Substitutions in a minibinder against a Clostridium GntR family regulator

The surface this binder covered belongs to a GntR family transcriptional regulator from Clostridium. It took in the N-terminal loop, parts of two helices and a short strand, with hydrophobic patches bordered by charged side chains. All structures and binding outcomes here were computed, and none came from an experiment.

Target sequence: MLRVDPRSSTPIYKQIEFRIKELILKGALKSGEKLPSVREMAVLLTINPNTISKAYGNLEREGIIETLRGKGTFITANYKGSVDEKKMEYIREVLKTIILEASYSGIDKEEFINIVKQIFSEIRSEKV

Starting binder, 89 residues: MDEEFELTEEEEKAVAIAQETYNELREIAERNPLTGEEIMKIAELLAEKYGKEYGIENFAEEHGGILALIVFELVKEQNERQERRRRLQ

Predicted starting complex, target first:
């Protein structure tokens, strides 16, 4: 059974978006692969279909998935290889916020860099 | 009627196949730790077995996204069990 955490501070639709992005990044979901329909996913996760529809809509707007009428919902062509200036600016703004919060909490530059290194290792080391 | 969100007959079969595949594969993995590659291969075999019971051939090929979700969840569950065992030692 697939799992989301309704008690998390992260909204359920964001958890679904992250899960799909994570699988794509790890190569478990490949371009052209068929995702469950909104209705199928809602049953598999035991979640309101409107929540699934919201997550899928966001992923579609990002160009990560596409819905082909009468055919289903599919992973688009490999998207991970391109970062435009708008996306880079967003990443930088979020990172600045995190660094400021870390600094107020007493985490210095070297500790922060080590945390980042650990997170990269955790993403890469997860077994498939 | 609000049938836009009700499962079609084909969708009902796909969900059932996925649930049965997940449940049986979870039982197998709980008895013996498996590599991710082994989990994927067994998932494909079980999905084809259950697919045939519902009159669907090539379920694993046509529903690769469902299999990827099942396999990934089981790999995570297995890793969580192994981490709990290490912490208790």
């Amino acid at each position: 059974m697939l799992r989301v955490d309704p008690r998390s501070s992260t909204p359920i639709y964001k958890q679904i978006e992250f899960r799909i992005k994570e699988l794509i990044l790890k190569g478990a979901l490949k371009s052209g692969e068929k995702l469950p329909s909104v209705r199928e996913m809602a049953v598999l996760l035991t979640i309101n279909p409107n929540t699934i529809s919201k997550a899928y809509g966001n992923l579609e707007r990002e160009g990560i998935i596409e819905t082909l009428r009468g055919k289903g919902t599919f992973i688009t062509a490999n998207y991970k290889g391109s970062v435009d200036e708008k996306k880079m600016e967003y990443i930088r703004e979020v990172l600045k916020t995190i660094i400021l919060e870390a600094s107020y909490s007493g985490i210095d530059k070297e500790e922060f860099i080590n945390i980042v290194k650990q997170i990269f290792s955790e993403i890469r080391s997860e077994k498939v | 009627m609000d049938e836009e969100f009700e499962l079609t007959e084909e969708e009902e079969k796909a969900v059932a196949i996925a649930q049965e595949t997940y449940n049986e594969l979870r039982e197998i993995a709980e008895r013996n730790p498996l590599t991710g590659e082994e989990i994927m291969k067994i998932a494909e075999l079980l999905a084809e077995k259950y697919g045939k019971e519902y009159g669907i051939e090539n379920f694993a090929e046509e529903h690769g996204g469902i299999l990827a979700l099942i396999v990934f969840e089981l790999v995570k569950e297995q890793n969580e069990r192994q981490e709990r065992r290490r912490r208790l030692q």

Each round was made from, and compared with, the best design so far, called the working design. Residues belong to the binder unless marked as the target's.

Round 1. Leu7Arg, Gly64His, Ile66Leu and Phe72Trp were together predicted to be deleterious. In the N-terminal loop, Arg7 lost leucine's packing against target Arg39 and Val43, perhaps repelled by the former. On helix 3, His64 hydrogen-bonded to target Glu33 and Leu66 reached target Leu44, while Trp72 lost target Arg19. No single cause could be isolated, and the starting binder remained the working design.

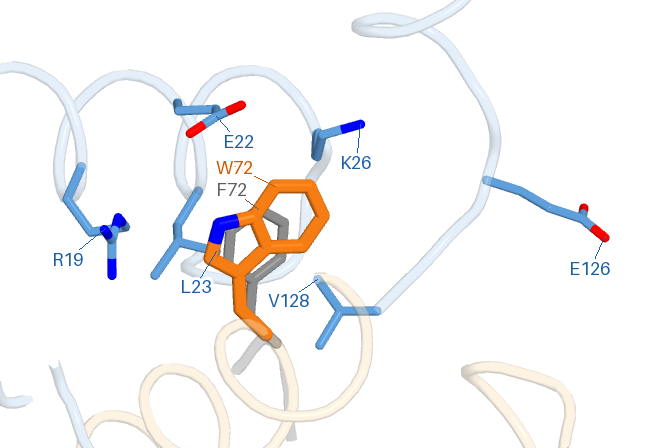
Phe72Trp near target Arg19, Glu22, Leu23 and Lys26, with the old side chain gray, the new one orange and target residues blue. Throughout, dashed lines are the polar contacts of just the one model drawn; the text follows the consensus of the predictions, so the two can differ.

Round 2. With Glu11Arg, predicted affinity fell steeply. The helix 1 glutamate had formed a hydrogen bond with target Ser37 and a salt bridge with target Arg39. The variant could not be docked reliably, plausibly because one arginine now faced another, and it was discarded.

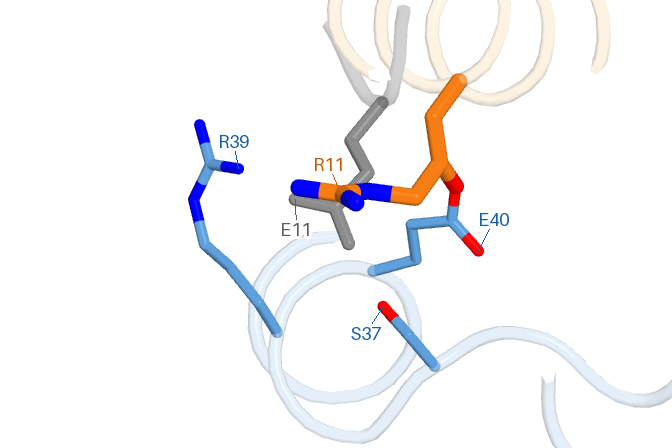
Glu11Arg beside target Ser37, Arg39 and Glu40.

Round 3. Tyr22Phe and Ala68Ile were predicted to be beneficial, and both entered the working design. On helix 1, Phe22 gave up a hydrogen bond to the backbone of target Met1 but still lay against that residue, now joined by Ile70. Ile68, on helix 3, touched target Ala28 and Leu29 as alanine had. Fuller hydrophobic burial may have helped, though neither substitution was tested alone.

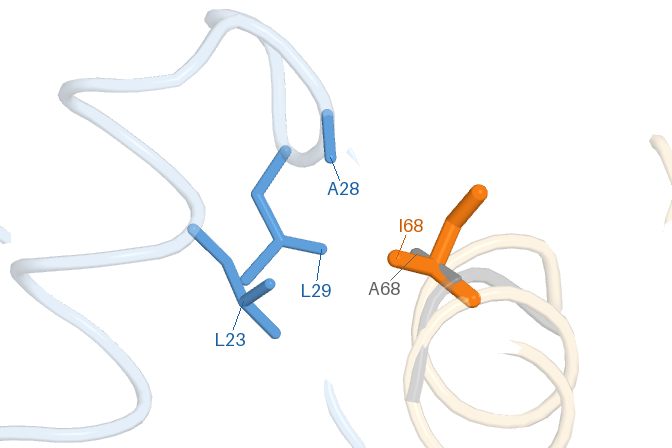
Ala68Ile with target Leu23, Ala28 and Leu29.

Round 4. Predicted affinity fell with Glu3Asp, Glu4Asp, Glu37Lys and Glu80Lys, so none was kept. The first three positions had little or no contact with the target. Lys80, on helix 3, lost glutamate's salt bridge to target Arg3, and Glu73 lost its own, which suggested that this arginine preferred acidic neighbours.

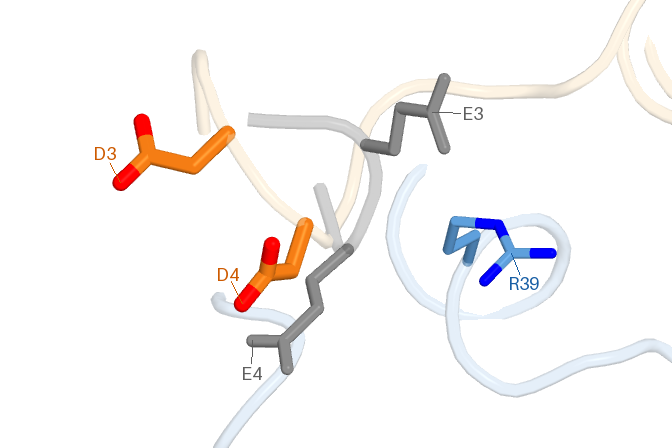
Glu3Asp and Glu4Asp shown with target Arg39.

Round 5. Met40Arg, on helix 2, was predicted to be strongly deleterious and was set aside. Methionine had rested on target Val128. Arginine instead bonded to target Glu33 and the backbone of target Ala28, but came close to the positive target Lys30. Meanwhile the backbone hydrogen bond between Gly65 and target Lys34 disappeared. In this setting, the new bonds apparently cost more than they returned.

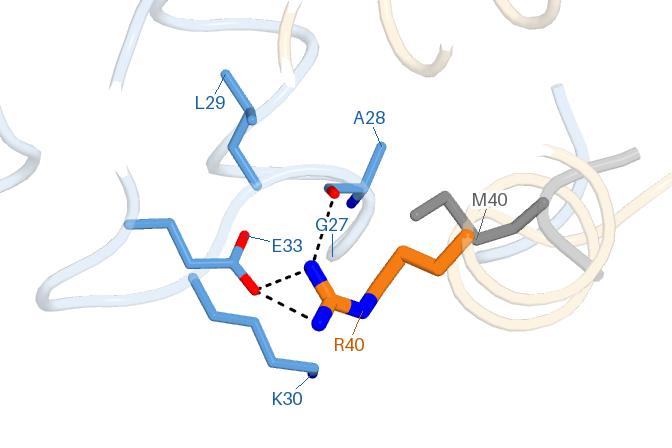
Met40Arg near target Ala28, Lys30 and Glu33, with the old binder overlaid on the new pose.

Round 6. Glu11Asp brought a large fall in predicted affinity and was rejected. No dependable model of the complex emerged. Aspartate keeps the charge but is one carbon shorter, so it may have been unable to reach target Ser37 and Arg39 together.

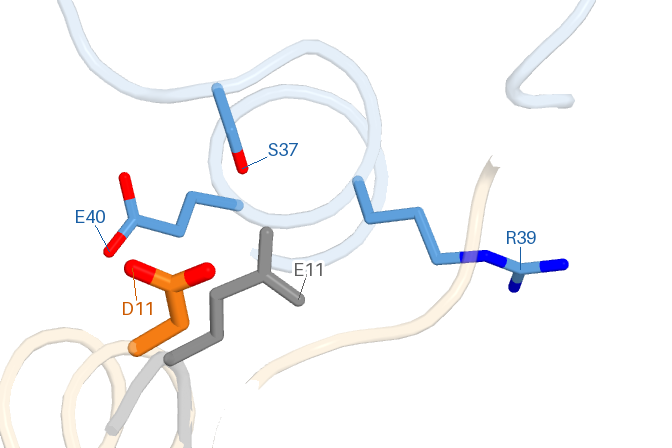
Glu11Asp beside target Ser37, Arg39 and Glu40.

Round 7. The helix 1 pair Ala18Ser and Gln19Thr was predicted to be deleterious, leaving the working design unchanged. Ser18, like alanine, only grazed target Met1 and Leu44. The shorter Thr19 lost most of glutamine's contact with target Met1, a modest difference that may not explain the whole result.

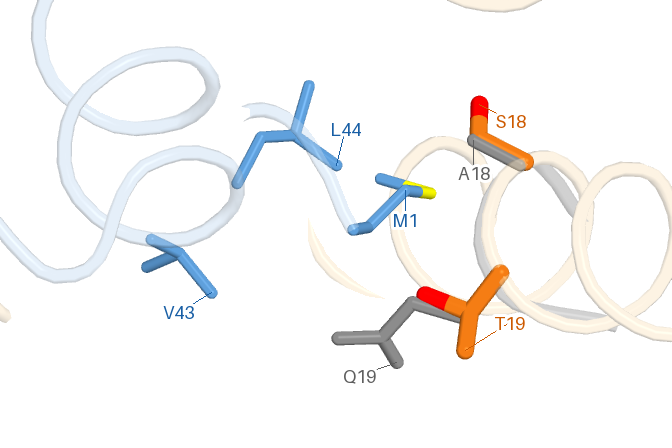
Ala18Ser and Gln19Thr near target Met1, Val43 and Leu44.

Round 8. Predicted affinity rose with Phe72Ala, which was carried forward. Alanine lost the ring's contact with target Ala28 but still touched target Leu23 and Val128, and its backbone gained a hydrogen bond to target Arg19. Ile68 also reached target Glu33. A smaller side chain probably let helix 3 settle more comfortably against the target.

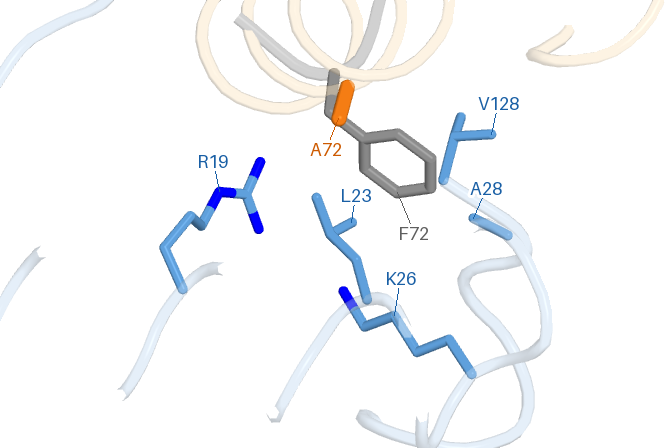
Phe72Ala among target Arg19, Leu23, Ala28 and Val128.

Round 9. Glu11Ala, Glu37Asn, Leu69Phe and Glu80Gly sent predicted affinity down sharply, and all were dropped. Ala11 could not hydrogen-bond to target Ser37, Gly80 lost the salt bridge to target Arg3, and position 37 stayed clear of the target. On helix 3, Phe69 added target Leu23 and Leu44 to leucine's contacts, but the binder shifted. Lost polar anchors, crowding by the ring, or both could have been responsible.

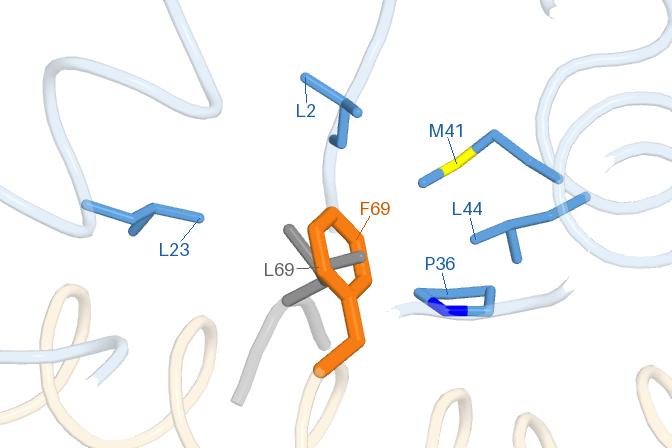
Leu69Phe among target Leu2, Leu23, Pro36, Met41 and Leu44.

Round 10. Ile66Gln with Ala72Phe was predicted to be highly deleterious and went no further. The binder's placement became too uncertain to read contacts. Glutamine put a polar amide where isoleucine had covered target Pro36 and Leu44. Since earlier designs had docked with Phe72, the glutamine was the likelier cause of that uncertainty.

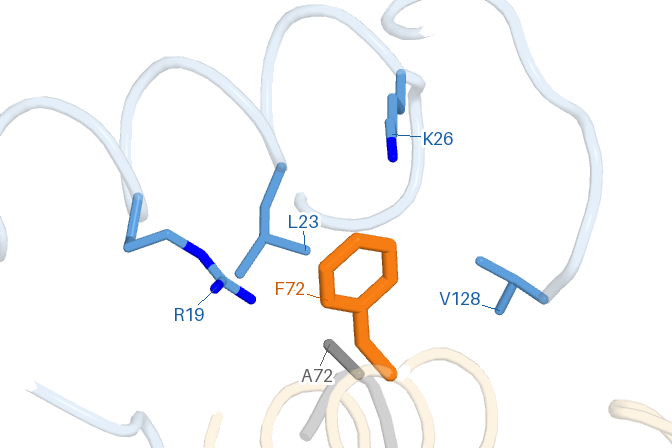
Ala72Phe near target Arg19, Leu23, Lys26 and Val128.

Round 11. Ile66Met and Glu77Arg raised predicted affinity and joined the working design. The flexible methionine kept target Pro36 and Leu44 and extended to target Glu40. Further along helix 3, Glu77 had hardly met the target, whereas Arg77 hydrogen-bonded to the backbone of target Met1 and lay against target Arg3 despite their like charges. Either gain could have contributed.

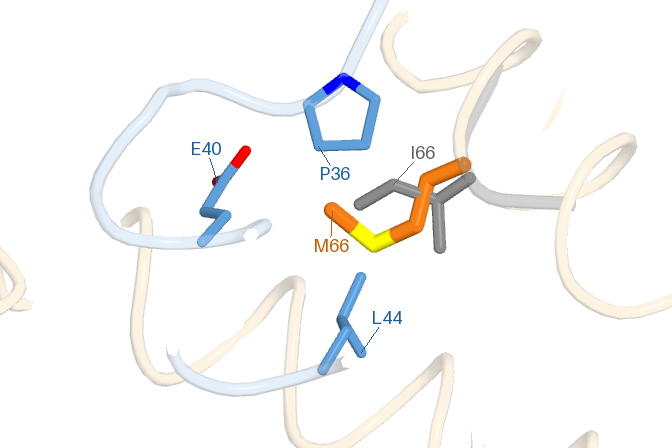
Ile66Met with target Pro36, Glu40 and Leu44.

Round 12. Phe5Leu, Ala29Ser, Gly64Ile and Arg77Glu were predicted to be deleterious as a set and were not adopted. In the N-terminal loop, Leu5 kept target Pro49 but lost target Arg39. Ser29 made no lasting contact, and Ile64 leaned on target Glu33. Restoring Glu77 removed the hydrogen bond to target Met1, a plausible but unisolated cause.

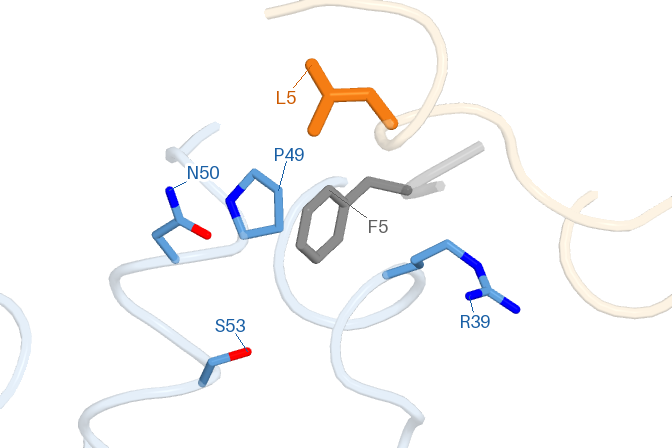
Phe5Leu near target Arg39 and Pro49.

Round 13. A large fall in predicted affinity followed Gly64Leu and Glu73Tyr, so neither was retained. Leu64 only brushed target Glu33. Tyr73 added target Met1 to glutamate's contacts with target Leu2 and Arg3, but Arg77 lost its hold on that loop. The ring may have displaced Arg77, and it also removed a negative charge beside target Arg3.

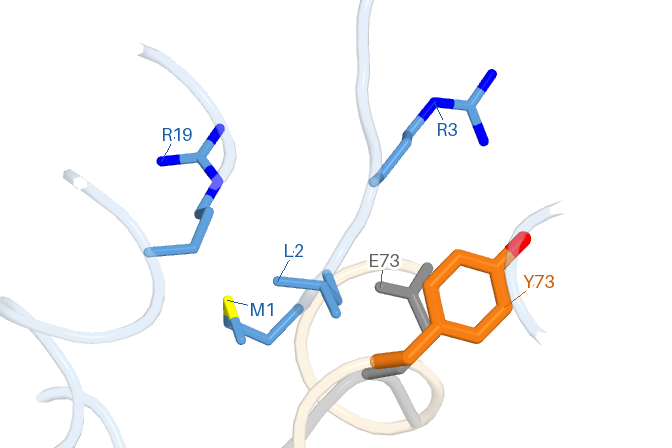
Glu73Tyr with target Met1, Leu2, Arg3 and Arg19.

Round 14. Phe5Met and Phe22Arg lowered predicted affinity, and the working design stood. Met5 touched target Pro49 but no longer target Arg39. Arg22 largely withdrew from target Met1, which also lost its contact with Gln19 and its bond to Arg77. A charged side chain seemed a poor cover for that methionine.

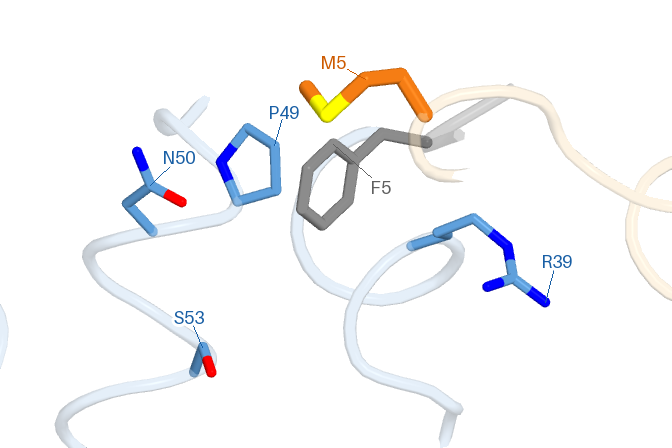
Phe5Met near target Arg39 and Pro49.

Round 15. Glu4Gln with Glu11Asp was predicted to be deleterious and was not kept. Gln4 lost an already marginal contact with target Arg39. This time Asp11 did form the salt bridge to that arginine, but lacked glutamate's hydrogen bond to target Ser37 and its packing on target Arg39 and Glu40, again suggesting insufficient reach.

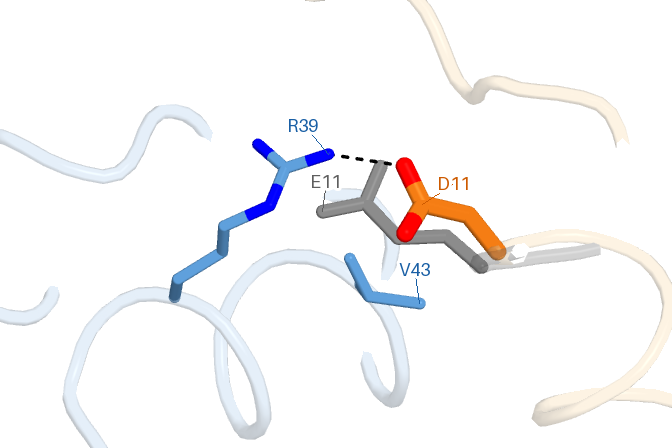
Glu11Asp near target Arg39 and Val43, with the old binder overlaid on the new pose.

Round 16. Predicted affinity fell heavily with Gly65Leu and Val71Ala, both on helix 3, and they were discarded. Leu65 touched target Leu29, Glu33, Lys34 and Leu35, but lost glycine's backbone hydrogen bond to target Lys34. Its bulk probably held the helix away from that strand. Ala71 also gave up most of valine's contact with target Val128.

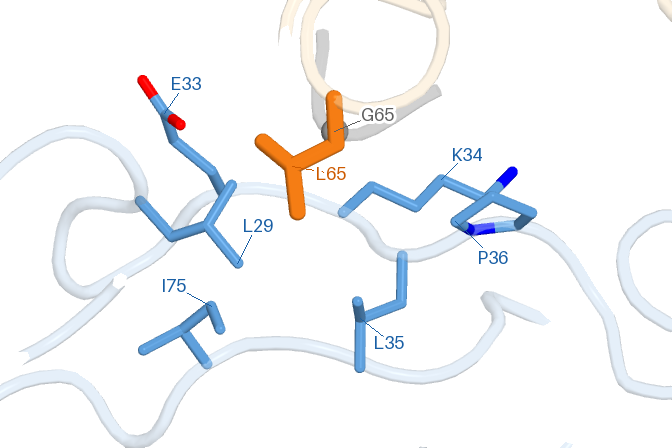
Gly65Leu with target Leu29, Glu33, Lys34 and Leu35.

Round 17. Phe5Leu, Met40Arg, Ile68Asn and Lys76Leu were predicted to be beneficial and became part of the working design. The binder shifted, and Glu11 lost its bond to target Ser37. Leu5 now covered target Ala42, Val43 and Pro49. Asn68 traded hydrophobic contacts for a hydrogen bond to the backbone of target Lys34. Leu76 removed a positive charge near target Arg19 and nestled against target Glu22, Leu23 and Lys26. Arg40 paired with target Glu33 without approaching target Lys30, so its effect apparently depended on the surrounding residues and pose.

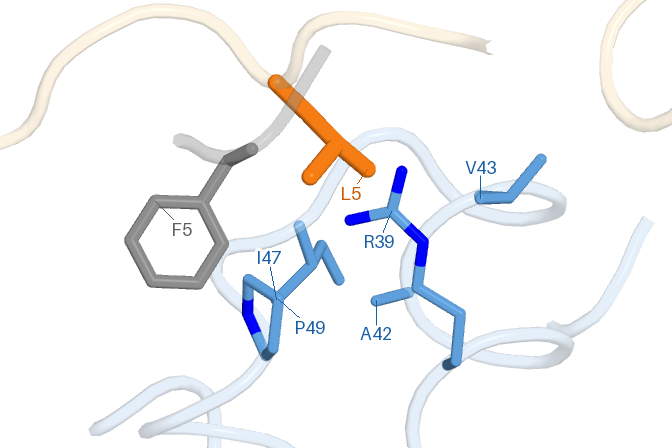
Phe5Leu with target Ala42, Val43 and Pro49, with the old binder overlaid on the new pose.

That last design was the best overall, with a confidently modelled interface and predicted affinity far above the start. It carried Phe5Leu, Tyr22Phe, Met40Arg, Ile66Met, Ala68Asn, Phe72Ala, Lys76Leu and Glu77Arg.

Final binder: MDEELELTEEEEKAVAIAQETFNELREIAERNPLTGEEIRKIAELLAEKYGKEYGIENFAEEHGGMLNLIVAELVLRQNERQERRRRLQ

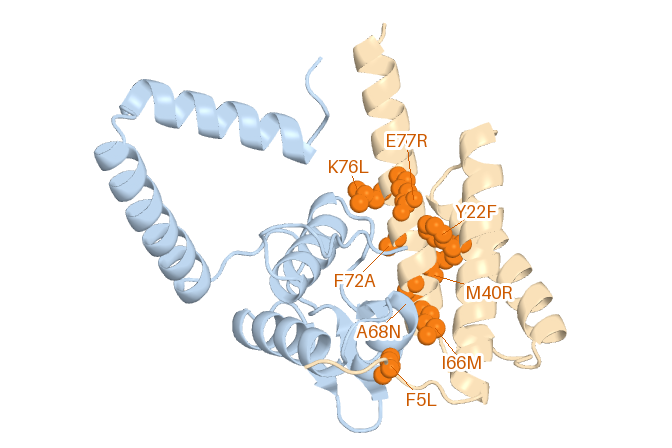
The final complex, with the target pale blue, the binder pale orange and side chains that differ from the start as orange spheres.

For this target, the predictions favored a largely hydrophobic helix 3: Met66 on target Leu44, Leu69 on target Pro36 and Met41, a small Ala72 against target Leu23, Ala28 and Leu29, and Leu76 beside it on target Leu23. Leu5, Leu7 and Val15 covered target Val43, while Phe22 and Ile70 covered target Met1.

Around that core, they favored a full-length glutamate at position 11 for target Arg39, and acidic residues at 73 and 80 for target Arg3. Arg77 and Asn68 supplied hydrogen bonds to the target backbone, and Arg40 suited target Glu33 only in the final combination.

The clearest things to avoid, judging by single substitutions, were arginine or aspartate at 11 and phenylalanine at 72. Combined substitutions also argued, less certainly, against bulk at 65, a polar side chain at 66, arginine at 7 or 22, and losing the acids near target Arg3. Extra contacts often failed to raise predicted affinity when an existing hydrogen bond or salt bridge was lost along the way.